The surface this binder covers is a largely hydrophobic helix, along with the neighbouring strand and loops, on a response regulator (or one domain of it) from an unclassified Roseateles.

Target sequence: MRKQLLLIESRTDIRSFLRARLEAEDVDILECADAATGEILARSCRPDAVVLDRFMPGPIDGMELCRRIKADPSLWRTRILMLGADQFEDIVIDLAEGADEYLPQSCAPEHVQQQLSAWLEDVPETILDISL

Starting minibinder, 93 residues: SSKYNRRVVVRILREILENGLFGEVQDFIEDYAAENPEVLEEVDDLSEDFSEKLIKAFKKFMKKIKEFGIPDKDLRDFLQVMLRAQKIEEEYR

This is the structural model for those sequences.
């Protein structure tokens, strides 16, 4: 079954680069440049993974969108990779709001691909839960 | 997939920040991770043994500064988040 990725990143050059790297994976990619569109797409498509830029302009930033996605019970399997700052306090805040993984923006492209490849290769947990 | 209560972690974090203690808690986490590097390798699925040792060390540390009366399971969630942040910072420093 093909996994679905939602890429929410306002910076066009970063978004295009990530899209091009991830197209080599066996994944369906949705993308958008703002949090309001990202929230609509997350709720309607229920993606397996979201790459979320912490630093989006407008009234909803990435931290707030992360919080909203994690508060939605219909999105229980959605994993969030936050792209953010490299300051300890910011990392703590974003993880506390529910980010599943966090990468500083300074190293994001190659490490984003690596993290997503690991997530997209996971087997369904339903089979594994039988043994527990 | 996150296995911690986000509201509890945010509440504890707020209390630490309001008391001006974030820097001291950060220093505790850095020191603990340096003395117990294996805890960072297991941070996403802390064993009960690692959790109990971490909570006991944190309570001993906080007893010298301020007692909050936070239940052990809530401290476990908060400290797990702090350690995950430490691991990330060390990997990308």
């Amino acid at each position: 079954m093909r996994k679905q990725l939602l890429l929410i990143e306002s910076r066009t050059d970063i978004r295009s680069f990530l899209r091009a790297r991830l197209e080599a994976e066996d994944v369906d990619i949705l993308e958008c440049a703002d949090a309001a569109t990202g929230e609509i797409l997350a709720r309607s498509c229920r993606p397996d993974a979201v790459v979320l830029d912490r630093f989006m302009p407008g009234p909803i930033d990435g931290m707030e969108l992360c919080r909203r996605i994690k508060a939605d019970p219909s999105l229980w399997r959605t994993r969030i990779l936050m792209l953010g700052a490299d300051q300890f306090e910011d990392i703590v805040i974003d993880l506390a709001e529910g980010a599943d993984e966090y990468l500083p923006q300074s190293c994001a492209p190659e490490h984003v691909q690596q993290q997503l490849s690991a997530w997209l290769e996971d087997v369904p947990e339903t089979i594994l839960d039988i043994s527990l | 997939s996150s296995k911690y209560n986000r509201r509890v972690v945010v509440r504890i974090l707020r209390e630490i920040l309001e008391n001006g203690l974030f820097g001291e808690v950060q220093d505790f986490i850095e020191d603990y991770a340096a003395e117990n590097p294996e805890v960072l390798e297991e941070v996403d699925d802390l064993s009960e043994d690692f959790s109990e040792k971490l909570i006991k060390a944190f309570k001993k540390f906080m007893k010298k500064i301020k007692e909050f009366g936070i239940p052990d399971k809530d401290l476990r969630d908060f400290l797990q988040v702090m350690l995950r942040a430490q691991k990330i910072e060390e990997e990308y420093r």

Every structure here is a computed prediction, and every outcome a calculated assessment of its interface, not a measurement. Changes are always to the binder, and each mutant is built on the running best.

What does I88W/Y92L do, when binder Ile88 rests on target Ile91, Leu95 and Tyr102, and binder Tyr92 on target Leu103, Pro104, Cys107 and His111? The mutant ranks far worse than the start. No reliable complex emerges; tryptophan may be too bulky, or leucine too short.

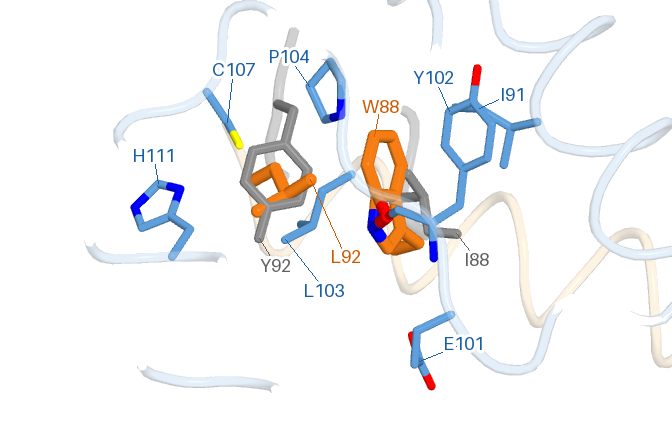
I88W/Y92L near target Ile91, Tyr102 and Pro104, with old side chains gray, new ones orange and target residues blue. The close-ups each come from a single predicted structure, whose polar contacts are dashed; the discussion ignores those that don't recur across predictions.

Binder Phe22 covers target Phe88, Glu89 and Val92, and binder Gln26 touches the same Phe88. How does F22Y/Q26T rank? Far worse. Thr26 keeps its contact, but Tyr22 retains only target Glu89, perhaps because its hydroxyl suits the greasy patch poorly.

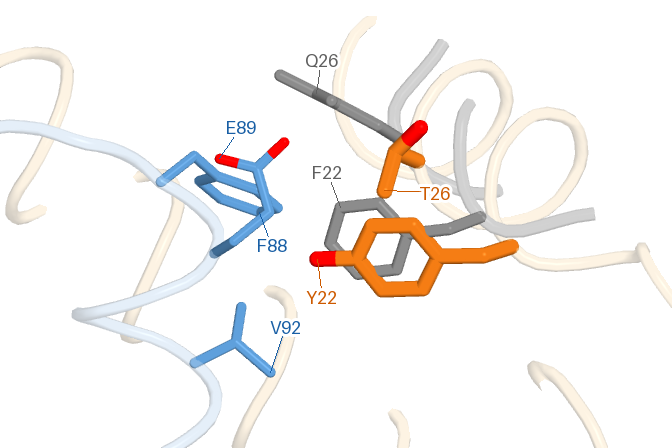
F22Y/Q26T beside target Phe88, Glu89 and Val92.

What about L17K/A85I/Q86V/I88L? Besides replacing Ile88, it alters Ala85, tucked against target Phe88, Ile91 and Val92, and Leu17 and Gln86, which graze target Glu89 and Phe88 respectively. It ranks much worse, with no dependable placement. Crowding at position 85 is one possible cause.

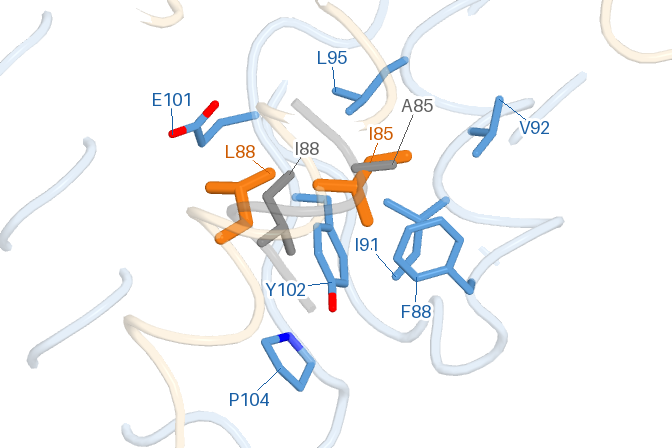
A85I and I88L among target Phe88, Ile91, Val92 and Leu95.

Neither Ile12 nor Glu91 of the binder steadily touches the target, so how does I12V/E91K fare? It ranks better and becomes the running best. Val12 still makes no lasting contact, while binder Lys91 and Tyr92 both hydrogen-bond to target Gln115. These bonds plausibly outweigh the loss of binder Arg84's salt bridge to target Glu101.

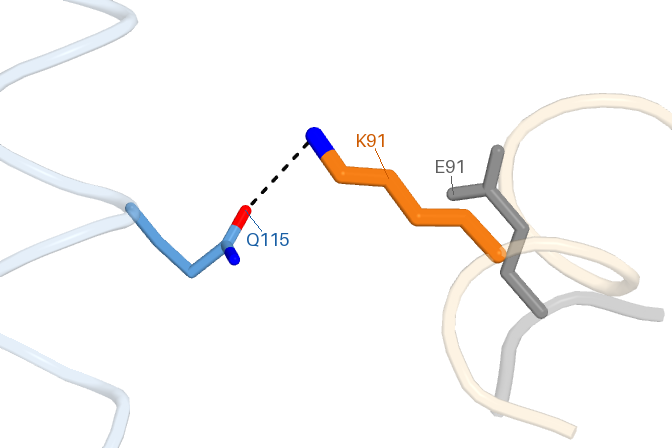
E91K beside target Gln115.

Binder Met82 lies against target Phe88 and Val92, and binder Glu89 against that Phe88. What comes of M82L/E89Y? The ranking hardly moves, and the pair is not kept. Leu82 preserves methionine's contacts and Tyr89 spreads over target Asp86, Gln87, Phe88 and Ile91, but binder Tyr92 trades target Gln115 for His111, possibly cancelling any gain.

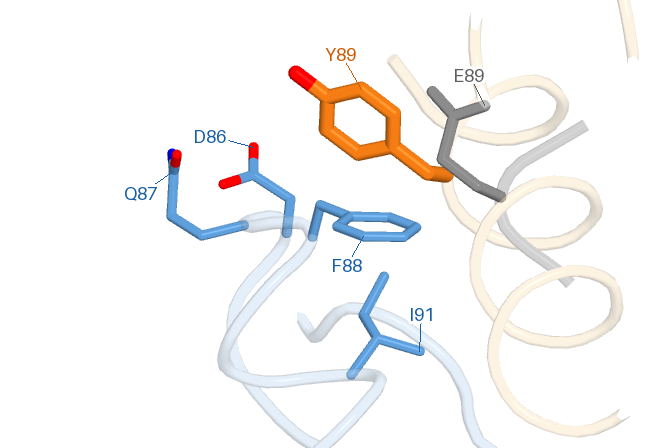
E89Y with target Asp86, Gln87, Phe88 and Ile91.

And if that pair returns within F22M/D49E/M82L/E89Y, also replacing Phe22, on target Phe88, Glu89 and Val92, and Asp49, which has no steady contact? This mutant ranks better, and all four changes carry forward. Met22 keeps target Phe88 and Glu89, and binder Ile29 now reaches that Phe88 too. With Glu49 still off the interface, flexible methionine may be letting its neighbours settle around the ring, though F22M is never tested alone.

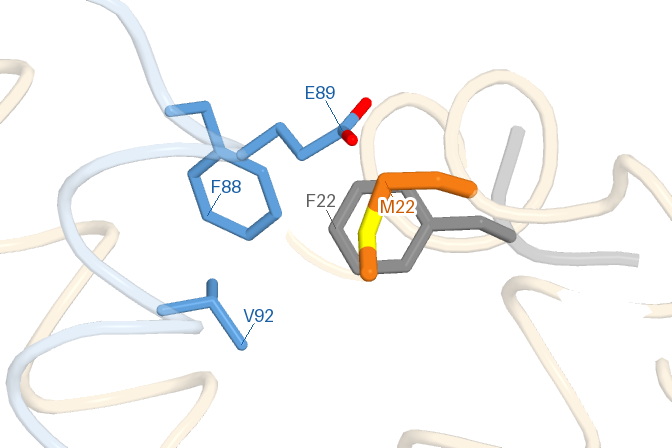
F22M beside target Phe88, Glu89 and Val92.

Binder Ser2 has no steady partner, Leu17 leans on target Glu89, and binder Ala85 and Ile88 face the hydrophobic helix. Where does S2T/L17K/A85Y/I88Y land? It ranks far worse. Lys17 gains a salt bridge to target Glu89, but Tyr85 loses target Val92 and Tyr88 loses target Ile91, suggesting that the rings fit poorly.

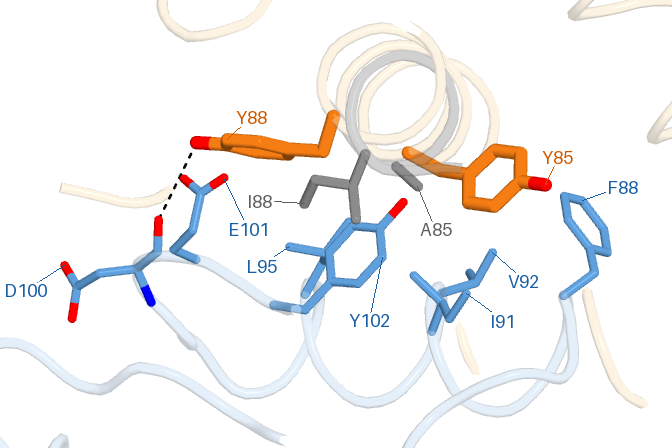
A85Y and I88Y among target Phe88, Ile91, Val92 and Tyr102.

What happens with Q26A/I29M, where both original residues touch target Phe88? The ranking is much worse. Both replacements still reach the ring, but binder Leu82 loses it and binder Leu13 loses target Ile93, so the surrounding packing may have shifted.

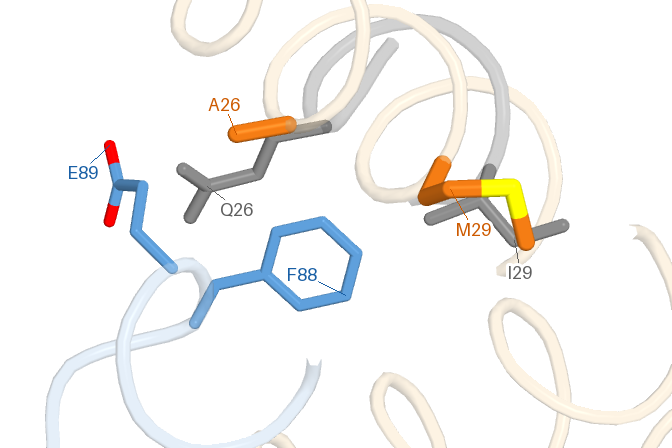
Q26A/I29M beside target Phe88 and Glu89.

Binder Val8 and Lys73 lack steady contacts, Leu82 meets target Phe88 and Val92, and binder Tyr89 meets target Gln87, Phe88 and Ile91. How does V8P/K73D/L82M/Y89L compare? It ranks worse. Leu89 exchanges target Gln87 for Asp86, and binder Tyr4 loses its hydrogen bond to the backbone of target Leu95, perhaps because proline distorts the binder's first helix.

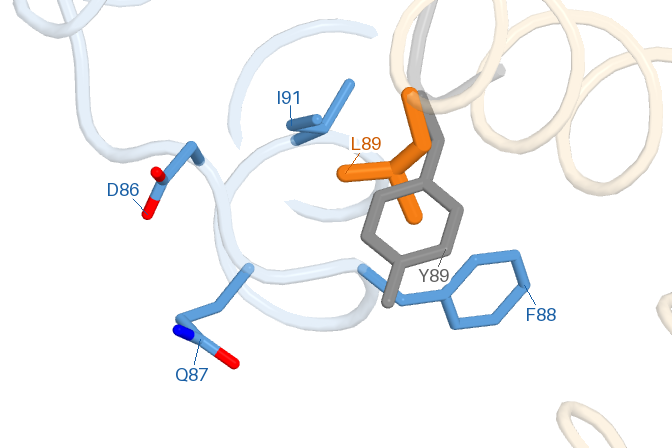
Y89L with target Asp86, Gln87, Phe88 and Ile91.

What should we expect of R6L/M22F/Q26T/Y92T? Binder Arg6 only brushes the target, Met22 and Gln26 flank target Phe88, and binder Tyr92 spans target Leu103, Pro104, Cys107 and Gln115. The result ranks far worse and cannot be placed with confidence. Threonine probably lacks tyrosine's reach, but any of the changes could contribute.

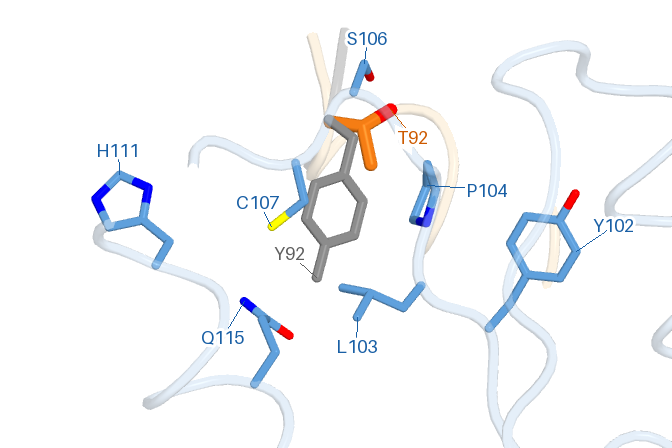
Y92T near target Leu103, Pro104, Cys107 and Gln115.

Binder Leu82, Ala85 and, lightly, Gln86 touch target Phe88, while binder Arg84 lies on target Leu95 and hydrogen-bonds to the backbone of target Asp100. What follows from L82W/R84G/A85W/Q86L? A far worse ranking, with no trustworthy complex. The tryptophans may crowd the interface, and glycine both removes arginine's side chain and tends to loosen helices.

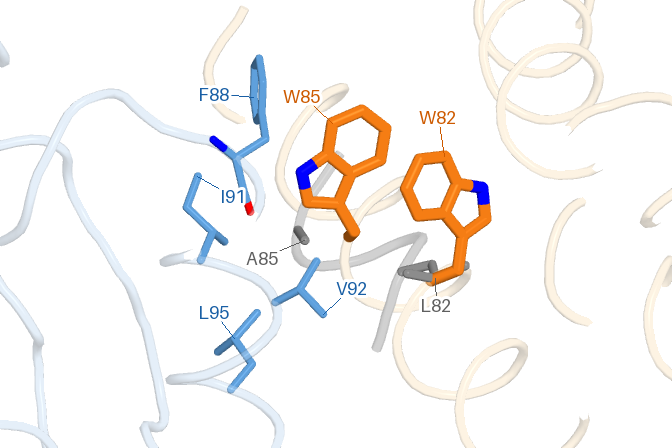
L82W and A85W among target Phe88, Ile91, Val92 and Leu95.

How about S1N/V9F/V81L/I88M? Binder Ser1 and Val81 only skim the target, Val9 sits on target Ala96, and binder Ile88 on target Ile91, Leu95 and Tyr102. This one ranks much worse. Leu81 packs more fully, but Phe9 scarcely reaches target Ala96, Met88 swaps target Tyr102 for Glu101, and binder Arg84 loses its hydrogen bond. Shape seems to matter beyond hydrophobicity.

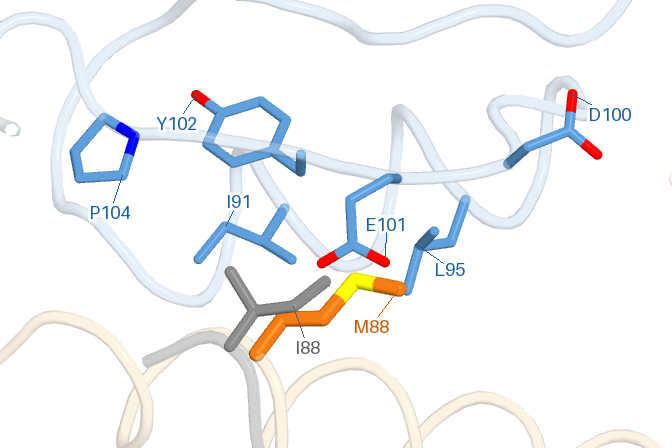
I88M with target Ile91, Leu95, Glu101 and Tyr102.

Binder Arg6 grazes target Ala96 and nearby residues, binder Val10 rests on that alanine, and binder Lys91 and Tyr92 bond to target Gln115. Does R6K/V10Q/K91R/Y92R help or hurt? It ranks far worse. Gln10 adds a hydrogen bond to the alanine's backbone, but Arg91 has no steady partner and Arg92 turns to target Asp86. Abandoning the target's Pro104 and Gln115 patch is the likely cost.

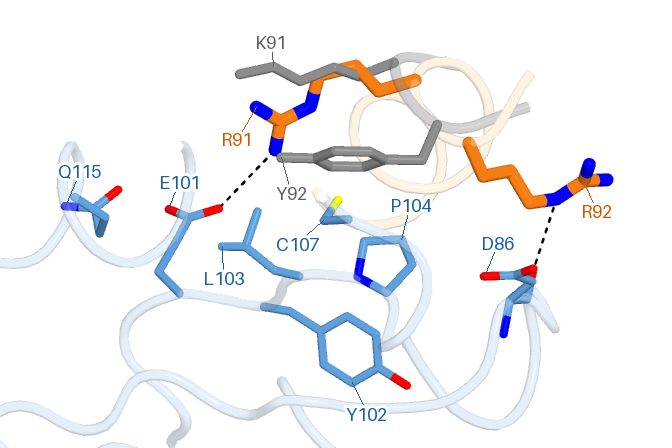
K91R and Y92R with target Asp86, Pro104 and Gln115.

What of L17K/Y92H, replacing the leucine on target Glu89 and the tyrosine on that same patch? The mutant ranks worse. Lys17 forms a salt bridge with the glutamate, while His92 keeps target Pro104 and Cys107 but loses Leu103 and Gln115. The smaller ring appears to do only part of tyrosine's job.

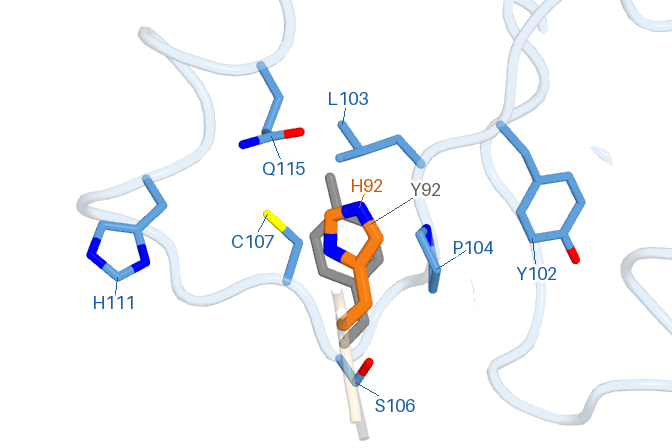
Y92H near target Leu103, Pro104, Cys107 and Gln115.

With binder Val9 on target Ala96, and binder Ala85 against target Phe88, Ile91 and Val92, how does V9T/A85K rank? Much worse, and without a convincing binding arrangement. A long, charged lysine would presumably be hard to bury among those hydrophobic residues.

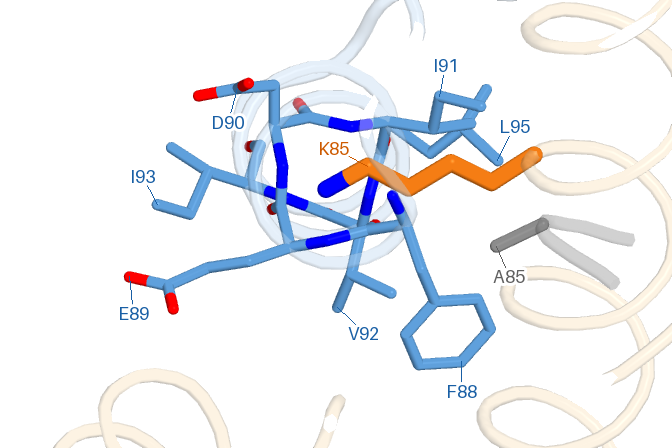
A85K, laid onto the earlier design's pose, among target Phe88, Ile91 and Val92.

What does exchanging isomers do in L13I/I88L, where binder Leu13 touches target Val92 and Ile93, and binder Ile88 touches target Ile91, Leu95 and Tyr102? The design ranks far worse. Ile13 keeps its partners, but Leu88 loses target Tyr102, and binder Val9, Tyr89 and Lys91 also shed contacts. Moving a branch point may be enough to unsettle the fit.

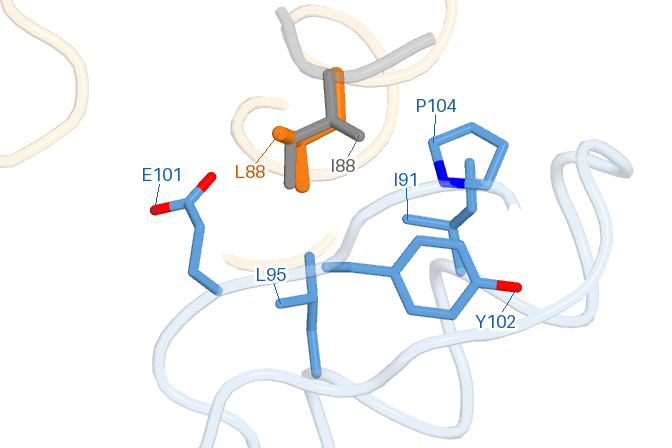
I88L with target Ile91, Leu95 and Tyr102.

Binder Ser2 has no steady contact, Gln26 and Tyr89 border target Phe88, and binder Tyr92 reaches target Gln115. Where does S2R/Q26H/Y89I/Y92T come out? Its ranking is far worse. Arg2 gains a salt bridge to target Asp100, but Ile89 loses target Gln87, Thr92 loses target Leu103 and Gln115, and binder Lys91 loses its hydrogen bond. A peripheral charge pair apparently cannot compensate.

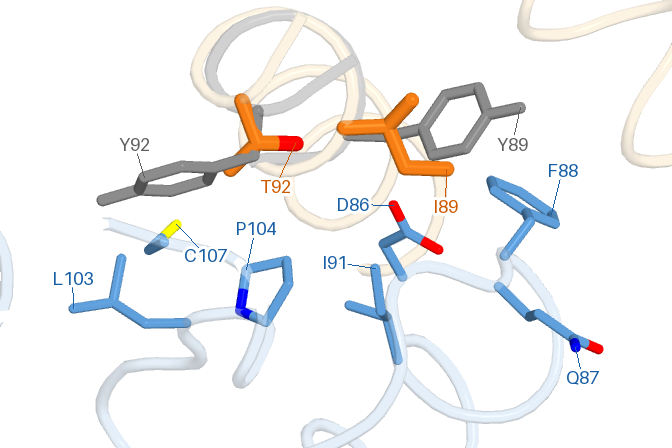
Y89I and Y92T with target Gln87, Phe88, Leu103 and Pro104.

The best design overall carries I12V/F22M/D49E/M82L/E89Y/E91K. It ranks far better than the start, and its interface is confidently predicted.

Final sequence: SSKYNRRVVVRVLREILENGLMGEVQDFIEDYAAENPEVLEEVDDLSEEFSEKLIKAFKKFMKKIKEFGIPDKDLRDFLQVLLRAQKIYEKYR

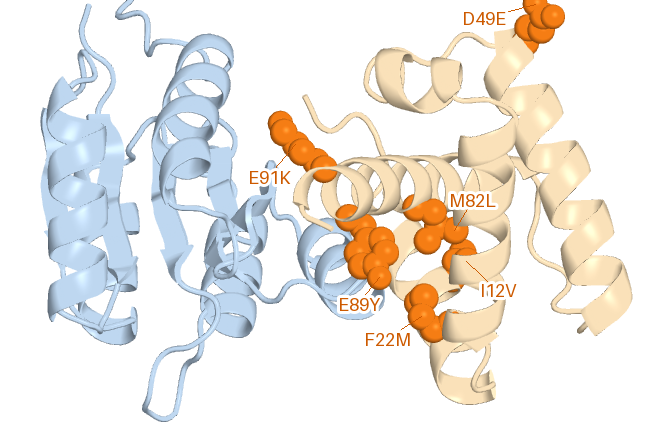
The final complex, with the target pale blue, the binder pale orange and side chains that differ from the start as orange spheres.

So what does this target want? The predictions favor close, mostly hydrophobic packing around target Phe88, supplied by binder Met22, Gln26, Ile29, Leu82 and Tyr89, with aliphatic binder residues 9, 10, 13 and 17 along the same target helix. They favor a tiny alanine at binder position 85 and a beta-branched isoleucine at 88, fitted against target Ile91, Leu95 and Tyr102. At the edge, binder Tyr92 covers target Pro104 and joins binder Lys91 in hydrogen-bonding to target Gln115, while binder Tyr4 and Arg84 bond to the target backbone.

They disfavor bulk or charge at binder position 85, replacements for Gln26, Ile88 or Tyr92, and new salt bridges that come with lost packing. Because the changes always come in groups, each of these single-position preferences remains an inference.